Mutating a two-helix minibinder against SarZ

A single arginine stood out as the only positive charge at the binding site on SarZ, an HTH-type transcriptional regulator from Tissierella. The rest of the site was largely methionines, branched hydrophobic residues and small or amide-bearing polar ones.

Target: MDAVEFKNQLMDLMRDVSVNMGTTFIPIINKYDLTIIQTQILREIKDNKDHSIGSLAKMMSIQSGNTSSMCKQLEKKGYLQRHRDKSDERVVKIALTDKGLSTIDEIDNTLKERYSSIFSSEDPDNLRAIIFGLQNLKDLLIRMNQV

Starting binder, 74 residues: DLAVYFLLLQFGAYLEVAEAALNAGDKKAFEAFKRQLDDLADIIKDKVDSSDDKEAKKQYKELIKLYEEVLKKA

Predicted starting complex, target first:
Amino acid sequence: MDAVEFKNQLMDLMRDVSVNMGTTFIPIINKYDLTIIQTQILREIKDNKDHSIGSLAKMMSIQSGNTSSMCKQLEKKGYLQRHRDKSDERVVKIALTDKGLSTIDEIDNTLKERYSSIFSSEDPDNLRAIIFGLQNLKDLLIRMNQV
Amino acid sequence: DLAVYFLLLQFGAYLEVAEAALNAGDKKAFEAFKRQLDDLADIIKDKVDSSDDKEAKKQYKELIKLYEEVLKKA
Repeated sequence: MDAVEFKNQLMDLMRDVSVNMGTTFIPIINKYDLTIIQTQILREIKDNKDHSIGSLAKMMSIQSGNTSSMCKQLEKKGYLQRHRDKSDERVVKIALTDKGLSTIDEIDNTLKERYSSIFSSEDPDNLRAIIFGLQNLKDLLIRMNQV
Repeated sequence: DLAVYFLLLQFGAYLEVAEAALNAGDKKAFEAFKRQLDDLADIIKDKVDSSDDKEAKKQYKELIKLYEEVLKKA
């Protein structure tokens, strides 16, 4: 398999994956007036309490300006709060509100309930193989980007 | 940057679903995917504006033109 054949097969597969992830997850999060990217922001803040706009932008691979704008929108919706760091006023810190925390928990519970049957019957080794394959793809693409 | 090309692919895929939803009269699905497209458009724009990647800029402009055409139908 050469680079062109690999690229074509990968792009076709990734298009199908993107469509199916969207049709699976977007209806669930749309109830909360959230996009996939906004939901990932809230989840990242839940998992890592010591985020600034800058550290979140780096973690999400999104420009700081877009990250700031999306966080402003999420604050307006009541999902998070922004404040300046006491030790460095140039740093904007972010934290989930109670509404933000409960919303992520509600989304997680909906996913668990809806897909518990599928995931309980799924081979755990298959799930690990999917994640491992994506890690290998990431490493390959990083090498290709450096040529 | 390969990251921007995956975002462009994701935009194209969601645009296809949004247009299909619009053609089927599924206004709720159309609006849900439109929200995703608006977010992606902003992120991709910032990446292409901060880059000298002419091909990424071209693909972005083409996809935005297609998106605008879909919006006119709505």

The structures and binding effects here were all computed, so however believable they look, none is a measurement. Binder helix 1 lay along the target from M11 to I26 and also reached target L141, while helix 2 ran past target residues 22 to 37 and 61 to 70. Each variant was built on, and compared with, the best design up to that point, called the parent. Its mutations were kept only where I say so.

1. D42E lengthened a helix 2 residue whose backbone hydrogen-bonded to target N66. The variant's predicted affinity was similar to the parent's. E42 only grazed N66, so that hydrogen bond probably counted for little.

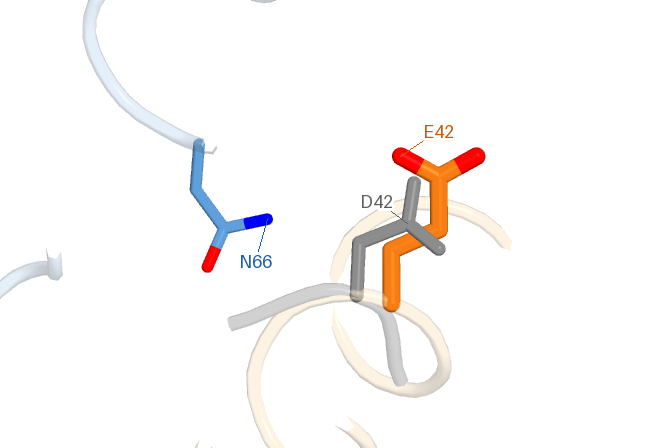
D42E beside target N66, with the old side chain gray, the new one orange and target residues blue. Here and below, any dashes link polar atoms that lie close in one sampled model; the text counts only contacts that most of the models share.

2. L9F put an aromatic ring on helix 1, where leucine had rested against target M11, M14 and R15. Modelled binding of this mutant was diminished. F9 reached the same residues, but binder L2 and F6 came off target L141, and binder I43 left target I62. The rigid ring may have propped the binder away from the surface.

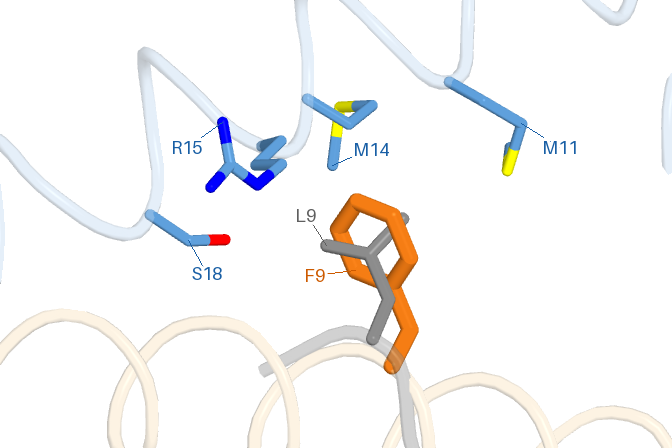
L9F with target M11, M14, R15 and S18.

3. L9M+R35V changed that leucine along with a helix 2 arginine that hydrogen-bonded to target N30 and formed a salt bridge with target D33. For the binder carrying both, association was predicted to be disfavored relative to the parent. M9 kept the leucine's partners, while V35 merely brushed target T35. Further along, helix 2 lost contacts with target M70, N66 and I62. Either mutation could have been responsible.

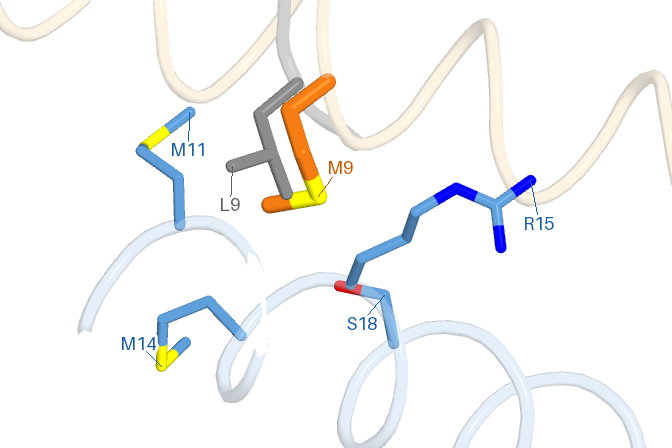
L9M with target M11, M14, R15 and S18.

4. I43V trimmed a carbon from a side chain nestled against target I37, I62 and M70. In the model, this form performed on a par with the parent. V43 made only glancing contact with those residues and target N66. Binder Y14 picked up target I36, and binder L2 lost target L141. The patch apparently tolerated a slightly smaller hydrophobic residue.

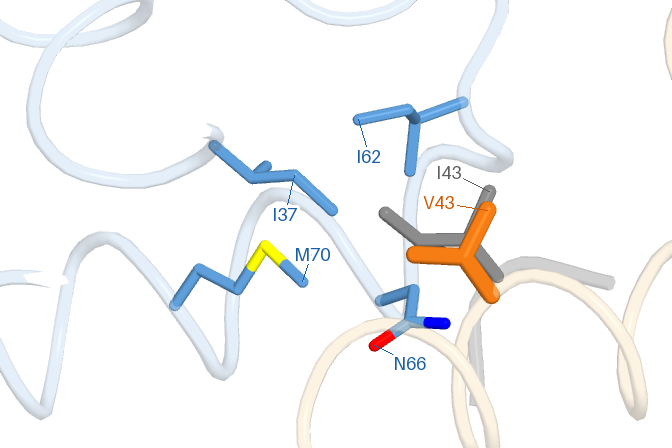
I43V among target I37, I62, N66 and M70.

5. I43Q placed an amide against the same target I37, I62 and M70. This time, predicted binding got worse. Q43 held only I37, and helix 1 lost contacts with target L141 and M14. Since valine had been tolerated, the likely problem was a longer, polar side chain on a greasy patch that offered little to replace its hydrogen bonds with water.

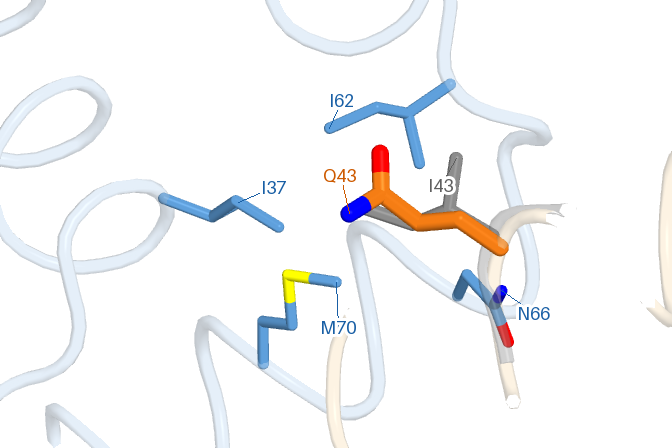
I43Q among target I37, I62, N66 and M70.

6. L2M+L9V altered two helix 1 leucines, one touching target L141 and the other target M11, M14 and R15. Computed affinity was higher, and this variant became the parent. M2 spanned target M11 and L141, V9 kept the leucine's partners, and binder F6 gained target L10. A compact valine and a flexible methionine may have let the helix settle better, but neither was tested alone.

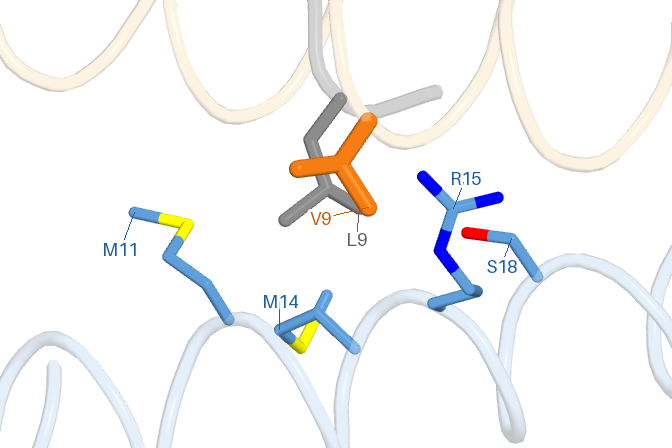
L9V with target M11, M14, R15 and S18.

7. A13I enlarged a helix 1 alanine that, in the new parent, sat against target S18. Predicted target binding was sharply diminished. I13 touched target R15 and S18, and binder Q10 and D46 gained contacts, but binder M2 lost target L141 and binder F6 lost target L10 and M11. The branched side chain seems to have wedged the start of the helix out of place.

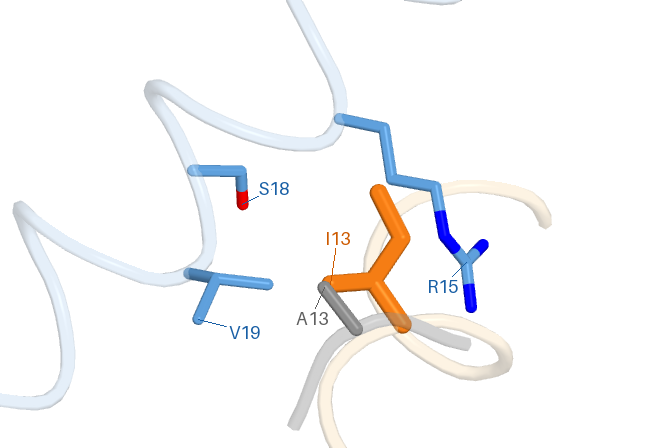
A13I facing target R15, S18 and V19.

8. R35Q removed the charge from the arginine paired with target N30 and D33. Modelled association was on par with the parent. Q35 lay just within reach of target N30, D33 and T35, without the earlier hydrogen bond or salt bridge. Such bonds often yield little when water competes for them, which may have been the case here.

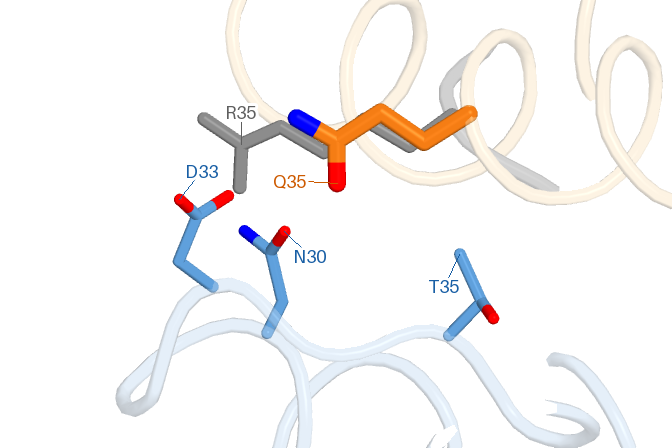
R35Q near target N30, D33 and T35.

9. Q10F replaced a helix 1 glutamine that only skimmed target S18. This form was predicted to perform far worse than the parent. F10 lay against target M14 and S18, and that added packing did not explain the drop. Crowding, or covering the serine hydroxyl with a nonpolar ring, was a possible cause.

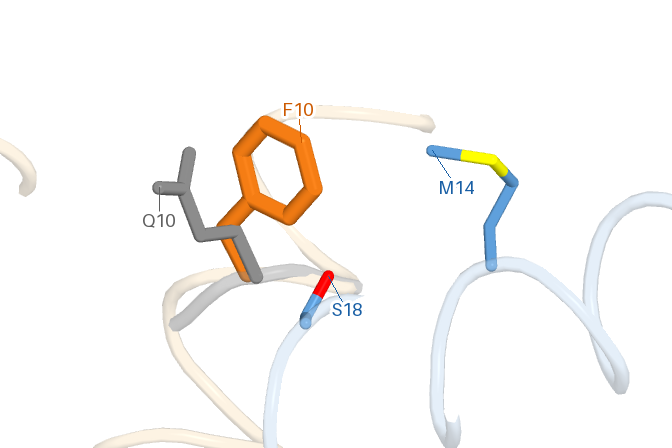
Q10F beside target M14 and S18.

10. A13F tried a ring in place of the methyl group facing target S18. Computed binding got much worse. The complex could not be modelled with any confidence, leaving no reliable contacts to read. Together with the isoleucine result, this suggested too little room between the helices.

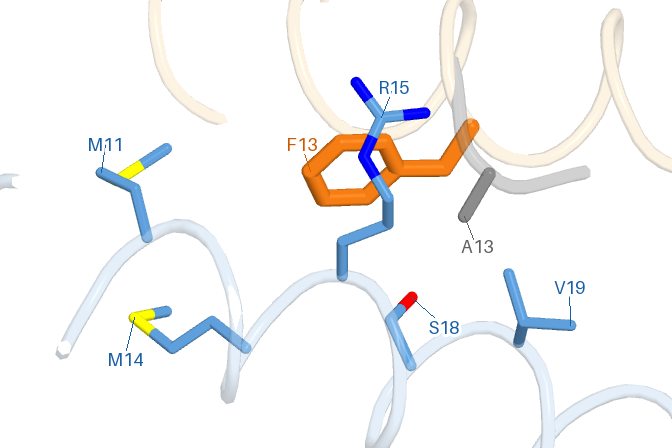
A13F with target M11, M14, R15, S18 and V19.

11. F6Y added a hydroxyl to a helix 1 ring surrounded by target L10, M11, M14 and L141. The variant's predicted affinity was lower than the parent's. Y6 retained only M14. That hydrophobic cluster probably had neither space nor a hydrogen-bonding partner for the hydroxyl.

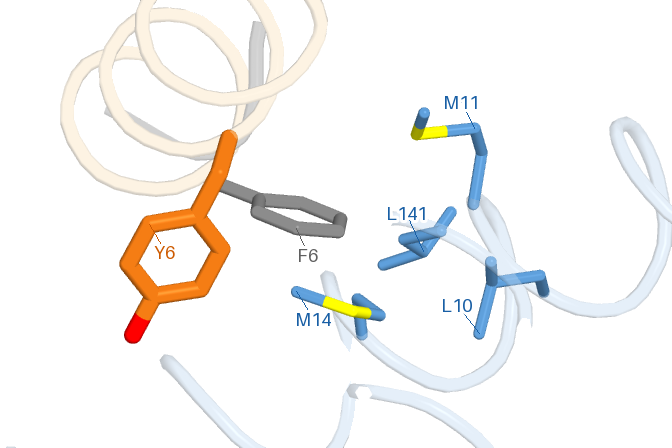
F6Y among target L10, M11, M14 and L141.

12. M2I+A13S changed the methionine bridging target M11 and L141 and the alanine against target S18. The mutant's modelled binding was diminished. I2 touched only L141, while S13 hydrogen-bonded to the backbone of target R15. Isoleucine's shorter reach or the cost of burying a hydroxyl could have mattered, and the pair did not show which.

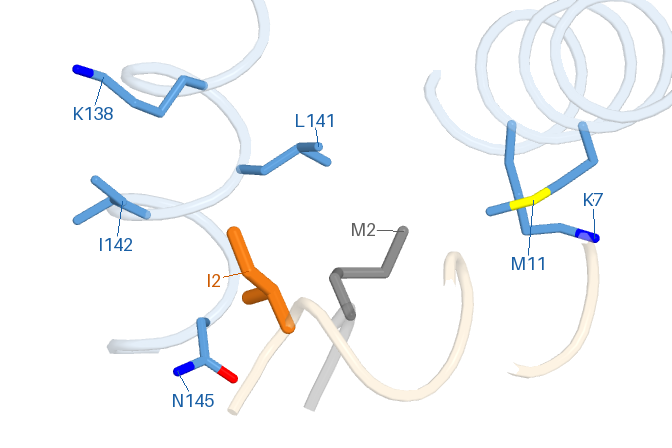
M2I with nearby target residues, including M11, L141 and N145.

13. A13W put the largest side chain where alanine met target S18. For this binder, association was predicted to be strongly disfavored relative to the parent. W13 spread across target M11, M14, R15 and S18, and binder I43 and D46 gained packing on target N66. However, binder M2, F6 and V9 lost target L141, L10 and M14, respectively. As with isoleucine, bulk here seemed to cost the neighboring residues their fit.

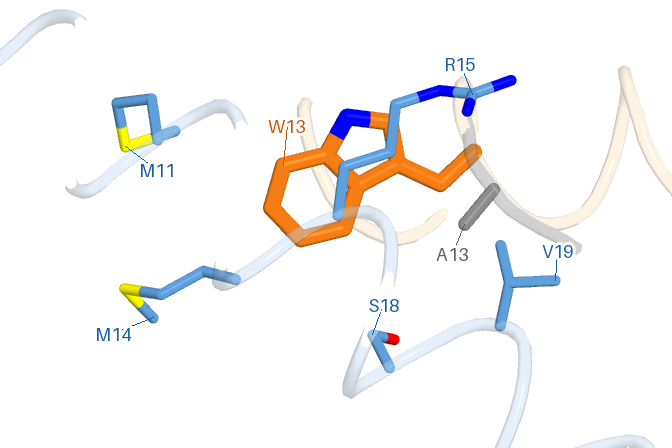
A13W with target M11, M14, R15, S18 and V19.

14. L40I moved the branch point of a helix 2 side chain resting on target I37. In the calculations, this form performed about as well as the parent. I40 made only light contact with I37, while binder Y14 gained target S18. The exact shape of this hydrophobic residue appeared to matter little.

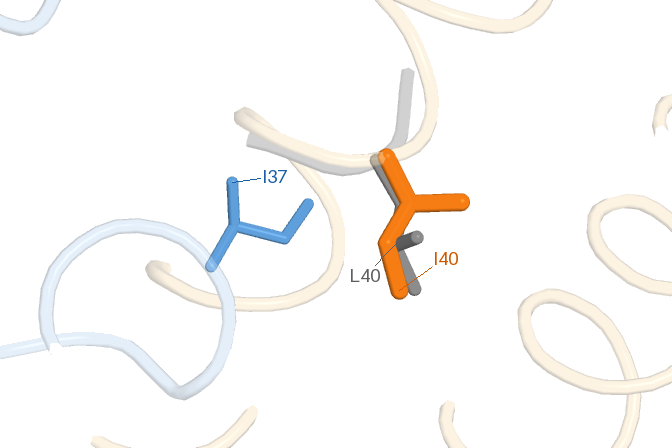
L40I next to target I37.

15. F33Y added a hydroxyl to a helix 2 ring lying over target G22, T23 and I26. Here predicted binding got better, and Y33 was carried into the parent. The tyrosine stayed against I26 and hydrogen-bonded to the T23 backbone. Glycine leaves the nearby main chain accessible, so this hydroxyl could find a partner, which probably explained the contrast with F6Y.

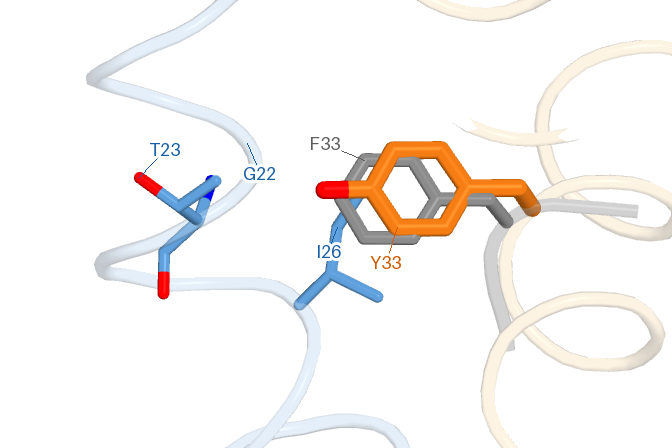
F33Y over target G22, T23 and I26.

16. Q36V replaced a helix 2 glutamine that leaned on target I26 and T35 and hydrogen-bonded to the backbone of target I36. Computed affinity was far lower than the parent's. V36 kept the packing but could not form the hydrogen bond. Binder Y14 also lost target G22, although binder M2 touched target M11. A target backbone group left covered and unpaired was a likely cost.

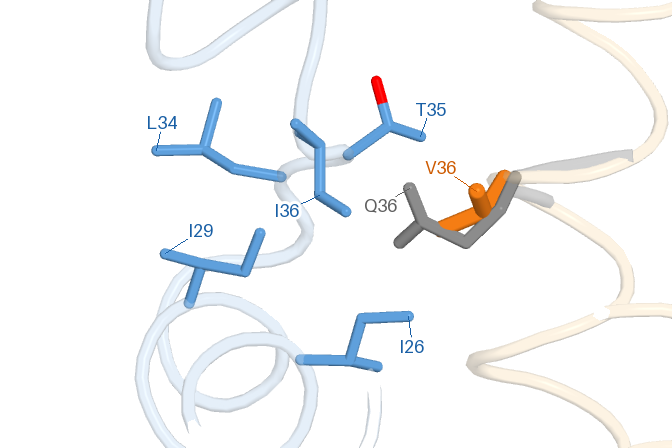
Q36V near target I26, T35 and I36.

17. Q36N shortened that glutamine, with the same target partners I26, T35 and I36, by one methylene. The mutant's predicted binding was enhanced, and it became the parent. N36 preserved both the packing and the bond to the I36 backbone. Binder A13 picked up contact with target S18, and binder Y33 added a hydrogen bond to the backbone of target G22. The shorter amide may have drawn the surfaces closer.

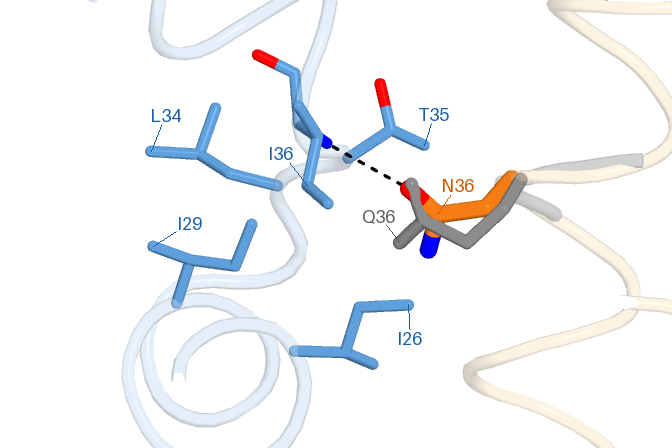
Q36N near target I26, T35 and I36.

18. E16D shortened a helix 1 glutamate that formed a salt bridge with target R15. Association was computed to be on par with the parent. D16 maintained the bridge, though binder A13 lost target S18 and binder D46 lost its backbone hydrogen bond to target Q63. The long, flexible arginine could presumably meet either acid.

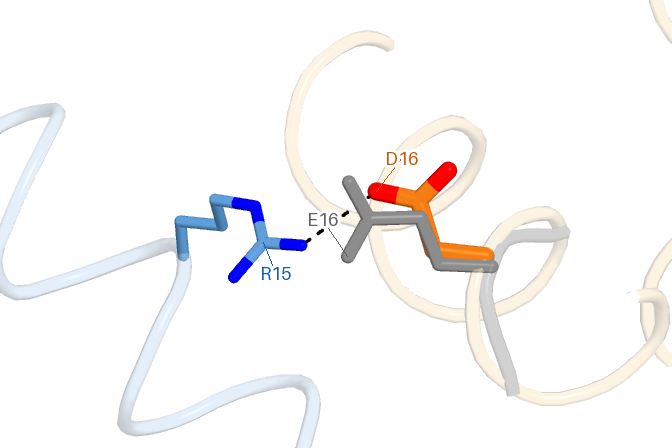
E16D beside target R15.

19. V17E+N36D introduced acids at a valine touching target V19 and at the asparagine that met target I26, T35 and the I36 backbone. This form was predicted to perform worse than the parent. E17 still touched V19, and D36 kept its packing and a backbone hydrogen bond while also packing against I36. Yet binder Y33 lost its bonds to target G22 and T23, and binder A13 left target S18. Partly burying a charge could have been costly at either position, so neither could be singled out.

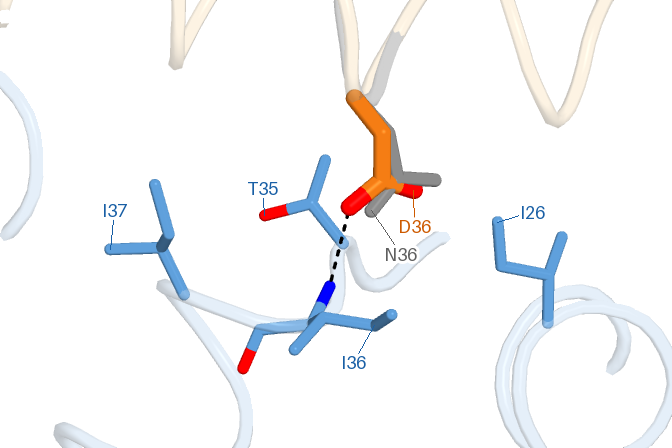
N36D near target I26, T35, I36 and I37.

The best design overall came from variant 17 and carried L2M+L9V+F33Y+Q36N. It was predicted to bind far better than the starting design, with a confidently modelled interface.

Final binder: DMAVYFLLVQFGAYLEVAEAALNAGDKKAFEAYKRNLDDLADIIKDKVDSSDDKEAKKQYKELIKLYEEVLKKA

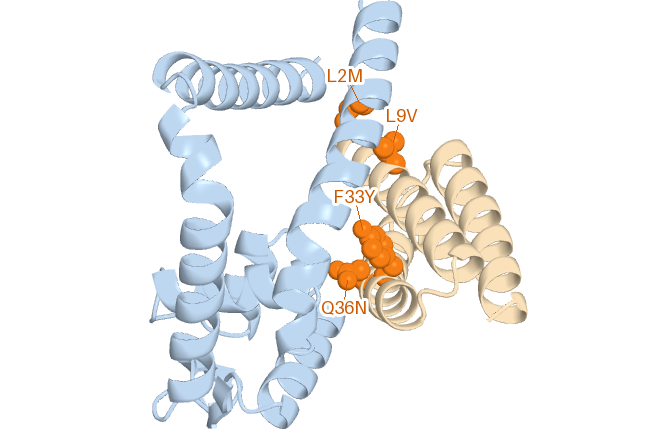
The whole final complex, with the target pale blue, the binder pale orange and side chains that differ from the start as orange spheres.

So what did this target want? On binder helix 1, the predictions favored close hydrophobic packing without excess bulk: phenylalanine at 6 in the cluster of target L10, M11, M14 and L141, with methionine at 2 and valine at 9 supported as a pair. Position 13 did best as alanine. Large side chains there, rings at 9 or 10, and a hydroxyl on the ring at 6 were the things to avoid, even when they added contacts. Either acid at 16 suited target R15.

On binder helix 2, the predictions favored side chains that could hydrogen-bond to the target backbone: tyrosine at 33 for target G22 and T23, and an amide at 36, preferably asparagine, for target I36. Valine at 36 was heavily disfavored, and acids at 17 and 36 were disfavored together. Position 43 called for an aliphatic residue rather than glutamine against target I37, I62 and M70, while 35, 40 and 42 accepted conservative swaps. Binder Y14, A32, D39, D46 and K47 also lined the final interface but were never mutated, so their preferences remained unknown.